# Nanobody recognition of the copper chaperone CopZ

CopZ is a small copper chaperone, and the version targeted here came from Methanobrevibacter. Its binding site was largely helical, with nonpolar side chains lying beside acidic ones.

Target sequence: MDEKKINVVGMHCPSCVAAVELCMTDLDGVEEAKADLETNTVSVKYDSSKVTDDDLAGAVEEAGFKVE

Starting nanobody (VHH) sequence: QVQLVESGGGLVQAGGSLRLSCAASGRTFDIHIMAWFRRAPGKEREFVAAIQVRKGSTYYTDSVKGRFTISRDHAKNTVSLQMNSLRPEDTAVYYCAAHLRRDTPNDIFDSWGQGTRVTVSA

Backbone model:
Amino acid sequence: MDEKKINVVGMHCPSCVAAVELCMTDLDGVEEAKADLETNTVSVKYDSSKVTDDDLAGAVEEAGFKVE
Amino acid sequence: QVQLVESGGGLVQAGGSLRLSCAASGRTFDIHIMAWFRRAPGKEREFVAAIQVRKGSTYYTDSVKGRFTISRDHAKNTVSLQMNSLRPEDTAVYYCAAHLRRDTPNDIFDSWGQGTRVTVSA
């Protein structure tokens, strides 16, 4: 089980946090996603044999934000 | 297109409970996340709770944790918000909203209902 912190541009509100966390946990192989408005990051725990870095970035973009 | 219709609003005394429902119709296969927002008089619309409709994962704003429960009825394409231990500050128009999986996001939630009014009296 791997862990990664991703920089996310544009999170300003609780609904932003909800969207990022929910879109990331929708990926098969993501165990946990925790977004932090103060740091503009999301910490994700995932199975790297099932989920790629591109999948993670895609989930952030599906929620309406950009990875930096 | 997706249509969202809220119901269940009303007048309730503080400490009481209400259950809101949001029925989705139209192209419901594209719905990824359903959420509740609220707008109190003189305030901006604020996020309340969300549910990922396929897996059922939920998220709540801090002020409602432990008091409100969002749930889904997958067979009826409805999402409910059970509101317990209501307080006067929960008074607002409550809106159902949807995030569609295949849409280009201009906003995270781009399908909205008309709202249902909840009034909590002291």

All structures and effects on binding were computed, not measured, and may be mistaken. Numbering is sequential along each chain, and every change was made in the binder.

## The acidic patch and its rim

The first trial, p.His32Asn/p.Arg101Lys, came out behind the starting baseline in the prediction. In CDR1, His32 had rested against target Cys23, Asp26 and Glu62, hydrogen-bonding to the last, while Arg101 in CDR3 had formed salt bridges with both acids. The variant could not be placed reliably, and neither change could be singled out as the cause.

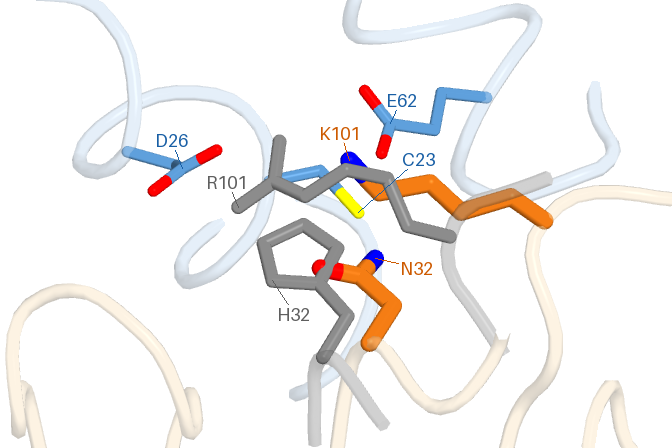
The p.His32Asn/p.Arg101Lys changes, with old side chains gray, new ones orange, and target Cys23, Asp26 and Glu62 blue. The close-ups each come from a single predicted structure, whose polar contacts are dashed; the text counts only contacts that most of the models share.

In CDR2, p.Ser57Arg gave a predicted gain and entered the baseline. Serine had only grazed target Leu22 and Thr25, whereas arginine lay against Thr25 and hydrogen-bonded to the Glu31 backbone, so its reach probably helped. Nearby, binder Gln52 traded its hydrogen bond with target Asp26 for bonds to Thr25 and the Leu22 backbone, and binder Arg54 gained a salt bridge to target Asp28.

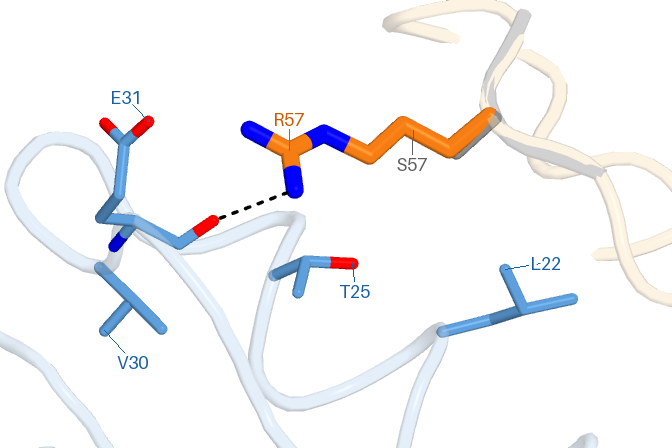
The p.Ser57Arg change beside target Leu22, Thr25, Val30 and Glu31.

The combination p.Ile51Tyr/p.Pro105Glu/p.Phe109Leu scored far below the new baseline. Ile51 in CDR2 and Pro105 and Phe109 in CDR3 had made only glancing contact with target Leu22, Gly64 and Ser15, respectively. No dependable pose emerged, and such faint contacts did not explain the loss.

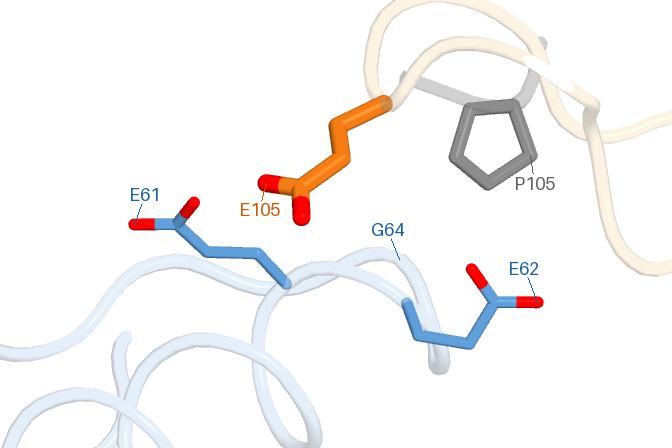
The p.Pro105Glu change, overlaid on the earlier pose, near target Glu61, Glu62 and Gly64.

A large predicted loss followed p.Ile33Pro/p.Asp103Pro/p.Ile108Val. Ile33 in CDR1 had covered target Ala19 and Leu22. In CDR3, Ile108 had met target Cys16 and Phe65, while Asp103 had no lasting partner. The variant's placement was uncertain. Reduced nonpolar contact or backbone strain from the prolines could have been responsible.

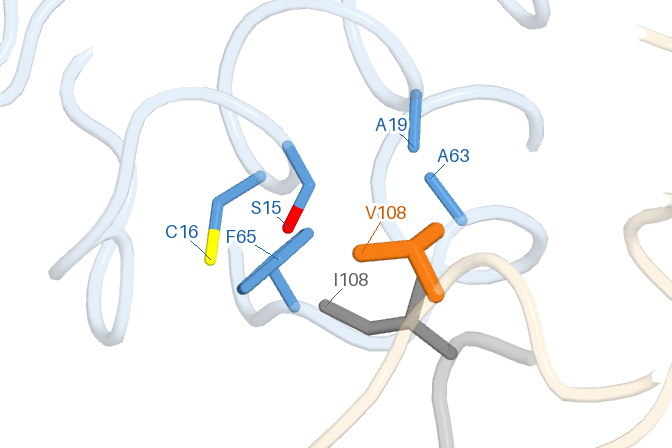
The p.Ile108Val change among target Ser15, Cys16, Ala19, Ala63 and Phe65.

The CDR2 change p.Lys55His was expected to reduce affinity. Lysine had hydrogen-bonded to the backbone of target Thr25, Asp26 and Leu27 and formed a salt bridge with Asp28. Histidine retained only the packing against Asp26, and binder Arg54 lost its salt bridge to that residue. A shorter, mostly neutral ring seemed a poor substitute for a flexible cation among these oxygens.

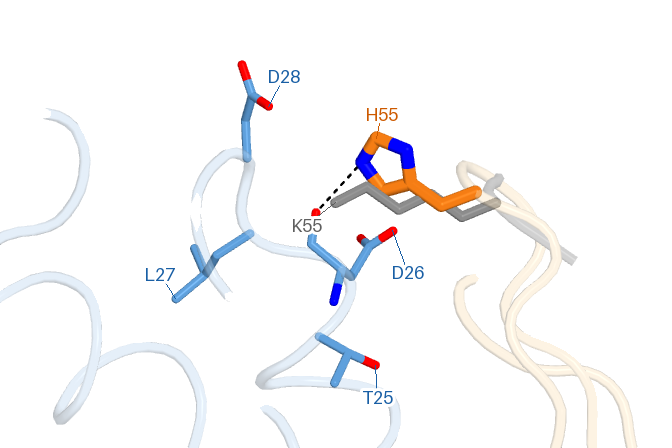
The p.Lys55His change beside target Thr25, Asp26, Leu27 and Asp28.

## CDR1 and CDR3 around target Glu62

For p.Asp103Ser in CDR3, the predicted effect was positive, and the change was kept. Aspartate had made no persistent contact, and serine merely brushed target Glu62. Removing a negative charge near an acidic surface may have eased repulsion.

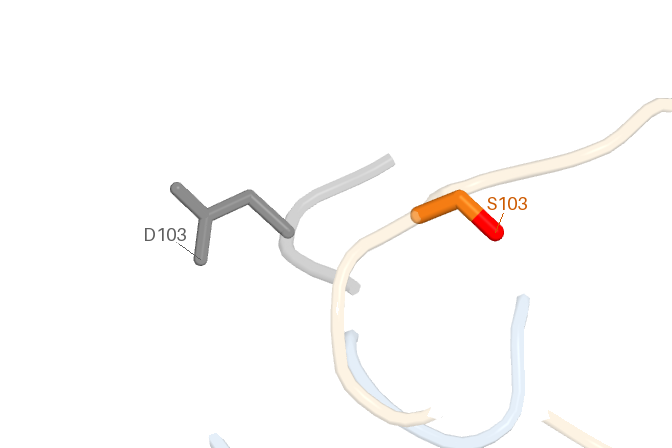
The p.Asp103Ser change, with the old binder overlaid on the new pose and no target residue close enough to draw.

Next, p.His32Leu/p.Pro105Ser came out ahead in the prediction and became the baseline. Leu32 still leaned on target Glu62 but lacked histidine's contact with Cys23 and its hydrogen bonds to Asp26 and Glu62. Binder Lys55 also lost its bond to the target Asp26 backbone, and position 105 had no stable contact before or after. The contacts did not account for the gain, which could have come from either change.

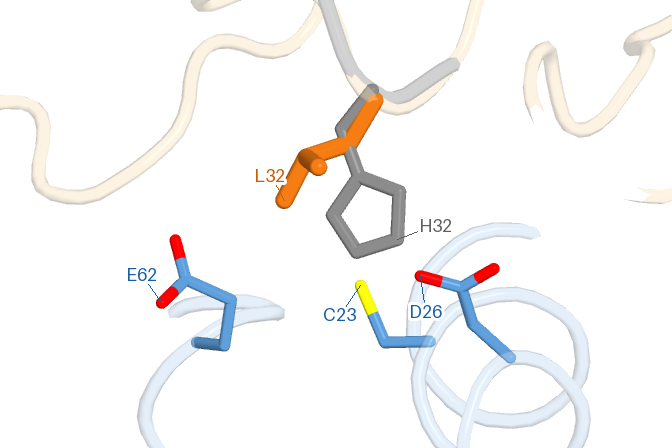
The p.His32Leu change near target Cys23, Asp26 and Glu62.

At the same CDR1 position, p.Leu32Ser scored below the baseline. Serine gave up the packing against target Glu62, and binder His99 no longer rested on target Ala63. New contacts from binder His99, Arg101 and Ile108 to target Glu62, Asp26 and Ala19, respectively, did not compensate. Serine was perhaps too small for this spot.

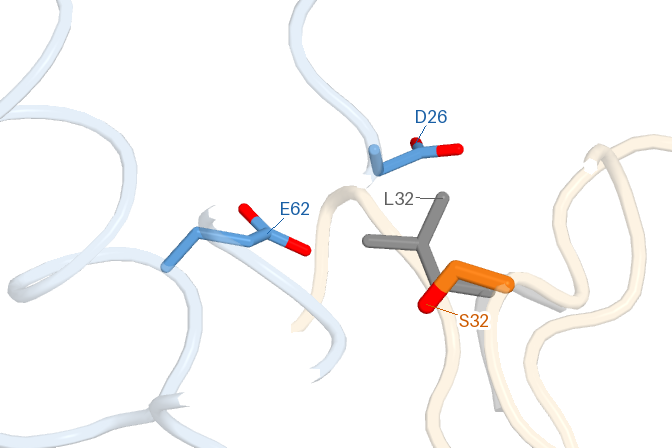
The p.Leu32Ser change near target Asp26 and Glu62.

## CDR2 along the helix and adjoining loop

With p.Ile51Val, the prediction was essentially level, and the baseline stood. Both residues only skimmed target Leu22, suggesting that the extra carbon of isoleucine contributed little.

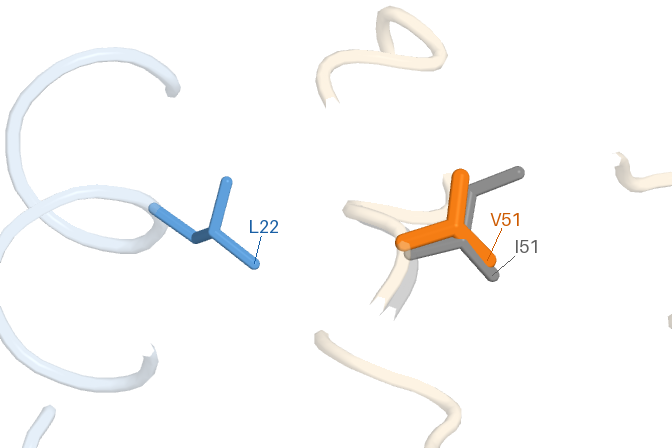
The p.Ile51Val change beside target Leu22.

The p.Tyr59Trp trial brought a predicted loss. Tyrosine had lain across target Val17, Ala18 and Glu21. Tryptophan kept the Val17 and Ala18 contacts but replaced packing against Glu21 with a hydrogen bond, while the backbone of binder Arg102 lost its bond to target Glu62. The larger ring may have altered how the binder sat.

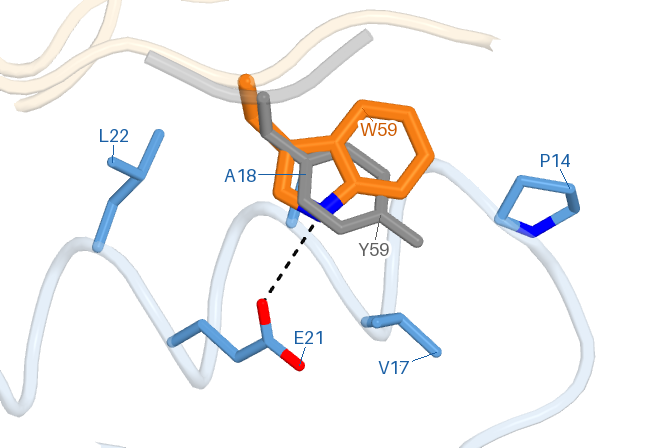
The p.Tyr59Trp change among target Pro14, Val17, Ala18, Glu21 and Leu22.

The pair p.Gln52His/p.Arg54Lys fell far behind in the prediction. His52 contacted target Leu22, Cys23 and Asp26 but lacked glutamine's hydrogen bonds to Thr25 and the Leu22 backbone. Lys54 found no steady partner, whereas arginine had formed salt bridges with target Asp26 and Asp28 and bonded to the Asp26 backbone. Binder Lys55 also lost its links to target Thr25, Leu27 and Asp28. Conserving charge was apparently not enough to preserve this polar network.

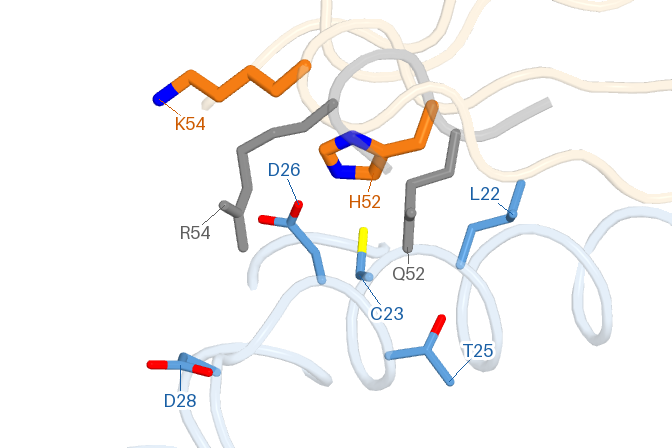
The p.Gln52His/p.Arg54Lys changes facing target Leu22, Cys23, Thr25, Asp26 and Asp28.

Together, p.Ala50Lys/p.Arg54Ser were expected to reduce affinity sharply. Ala50 had lightly touched target Ala18 and Leu22, and Arg54 had held target Asp26 and Asp28. The modelled complex was unreliable, but lysine may have crowded a nonpolar surface, and serine could not supply arginine's salt bridges.

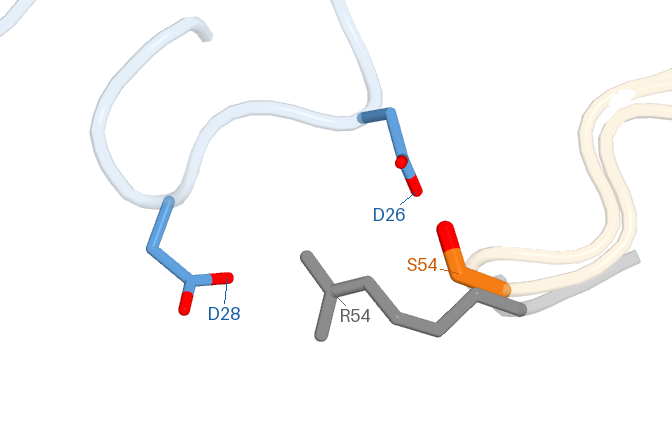
The p.Arg54Ser change, overlaid on the earlier pose, near target Asp26 and Asp28.

## CDR3 and CDR2 facing the carboxylates

In CDR3, p.Arg101Asn produced a large predicted loss. By this stage Arg101 made only marginal contact with target Glu62, and asparagine did the same, leaving the result unexplained.

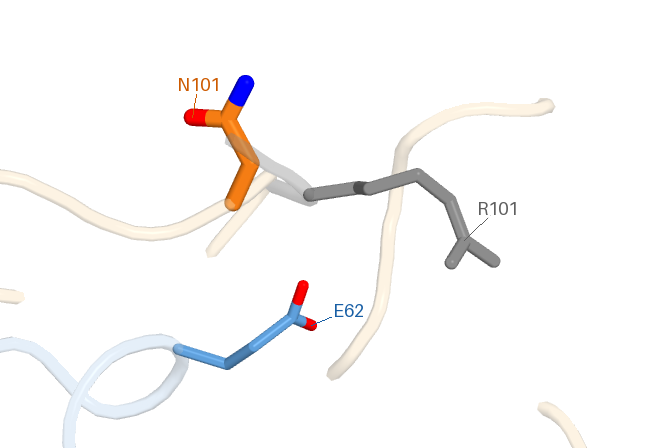
The p.Arg101Asn change near target Glu62.

The predicted effect of p.His99Tyr, in the same loop, was strongly negative. Histidine had hydrogen-bonded to the backbone of target Glu62 and rested on Ala63. The variant had no well-defined pose, possibly because a larger rigid ring could not fit there.

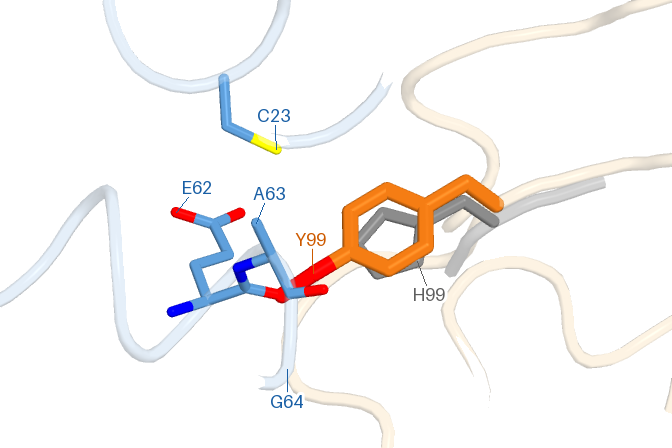
The p.His99Tyr change among target Cys23, Glu62, Ala63 and Gly64.

Made alone, p.Arg54Asn in CDR2 scored below the baseline. Asparagine lay against target Asp26 without arginine's backbone hydrogen bond or its salt bridges to Asp26 and Asp28. This suggested that the long, charged arginine mattered in itself, consistent with the combined trials that had placed lysine or serine here.

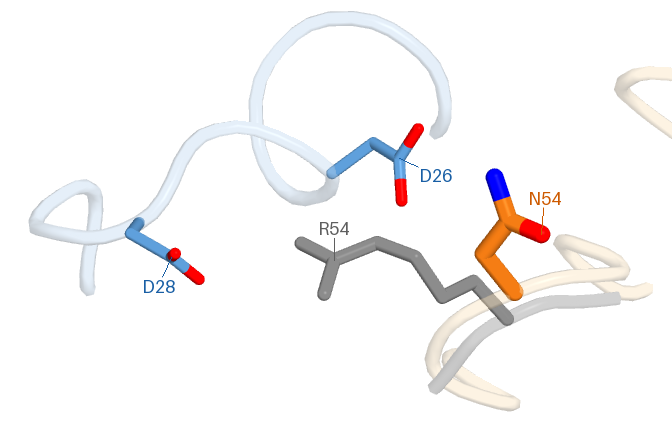
The p.Arg54Asn change beside target Asp26 and Asp28.

The combination p.Ile51Val/p.Val53Trp/p.His99Lys was expected to enhance affinity and was carried forward. In CDR2, position 51 still grazed target Leu22, and position 53 had no lasting contact as either residue. In CDR3, Lys99 preserved histidine's contacts and added a hydrogen bond to the target Ala63 backbone. A flexible amine plausibly suited these carbonyls, but although Val51 alone had been neutral, the effects of Lys99 and Trp53 were not separated.

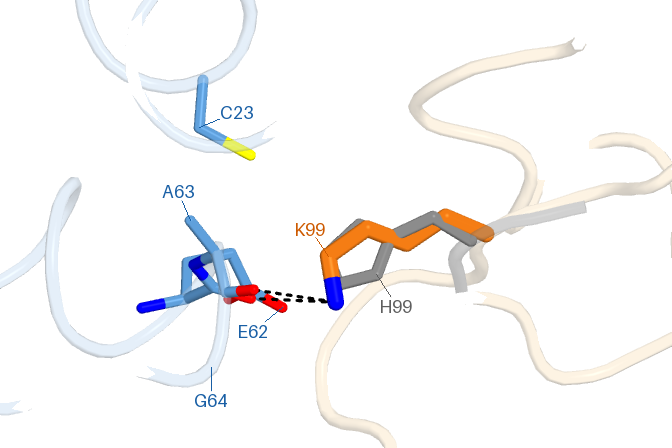
The p.His99Lys change among target Cys23, Glu62, Ala63 and Gly64.

On this baseline, p.Arg101Ser left the prediction about unchanged and was not adopted. Serine, like arginine, scarcely reached target Glu62. Arginine thus appeared dispensable in this setting, and the contacts did not reveal why asparagine had fared so poorly on the earlier baseline.

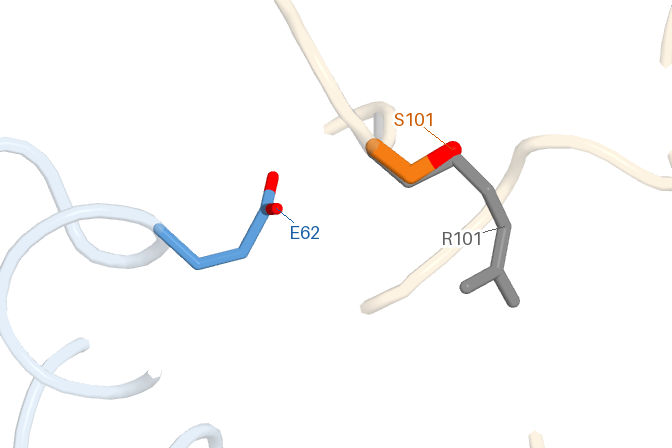
The p.Arg101Ser change near target Glu62.

## The interface as a whole

The best design carried p.His32Leu/p.Ile51Val/p.Val53Trp/p.Ser57Arg/p.His99Lys/p.Asp103Ser/p.Pro105Ser. It came out far ahead of the start in the prediction, with a confidently modelled interface.

Final sequence: QVQLVESGGGLVQAGGSLRLSCAASGRTFDILIMAWFRRAPGKEREFVAAVQWRKGRTYYTDSVKGRFTISRDHAKNTVSLQMNSLRPEDTAVYYCAAKLRRSTSNDIFDSWGQGTRVTVSA

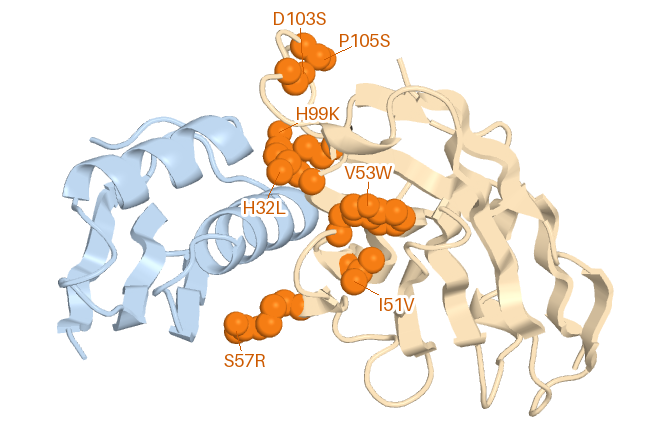
The final complex, with the target pale blue, the binder pale orange and side chains differing from the start as orange spheres.

The predictions favored a binder that combined nonpolar cover with long hydrogen-bond donors. Binder Ile33, Tyr59 and Ile108, with framework Phe37 and Phe47, covered the target's helical face from Pro14 to Leu22 and nearby Phe65, although only Tyr59 among them was tested alone. In CDR2, Gln52 and the cationic Arg54, Lys55 and Arg57 engaged target Thr25, Asp26, Asp28 and exposed backbone. Around target Glu62 and Ala63, the favored design had an uncharged serine at binder position 103, plus leucine at 32 and lysine at 99, both of which arrived alongside other changes.

The predictions argued against shorter, neutral residues at binder positions 54 and 55, larger rings at 59 and 99, serine at 32 and asparagine at 101. Combinations that disturbed the CDR2 polar network or the contacting isoleucines also fared poorly. Overall, they favored keeping the nonpolar cover intact and placing positive side chains within reach of the target's carboxylates and backbone carbonyls.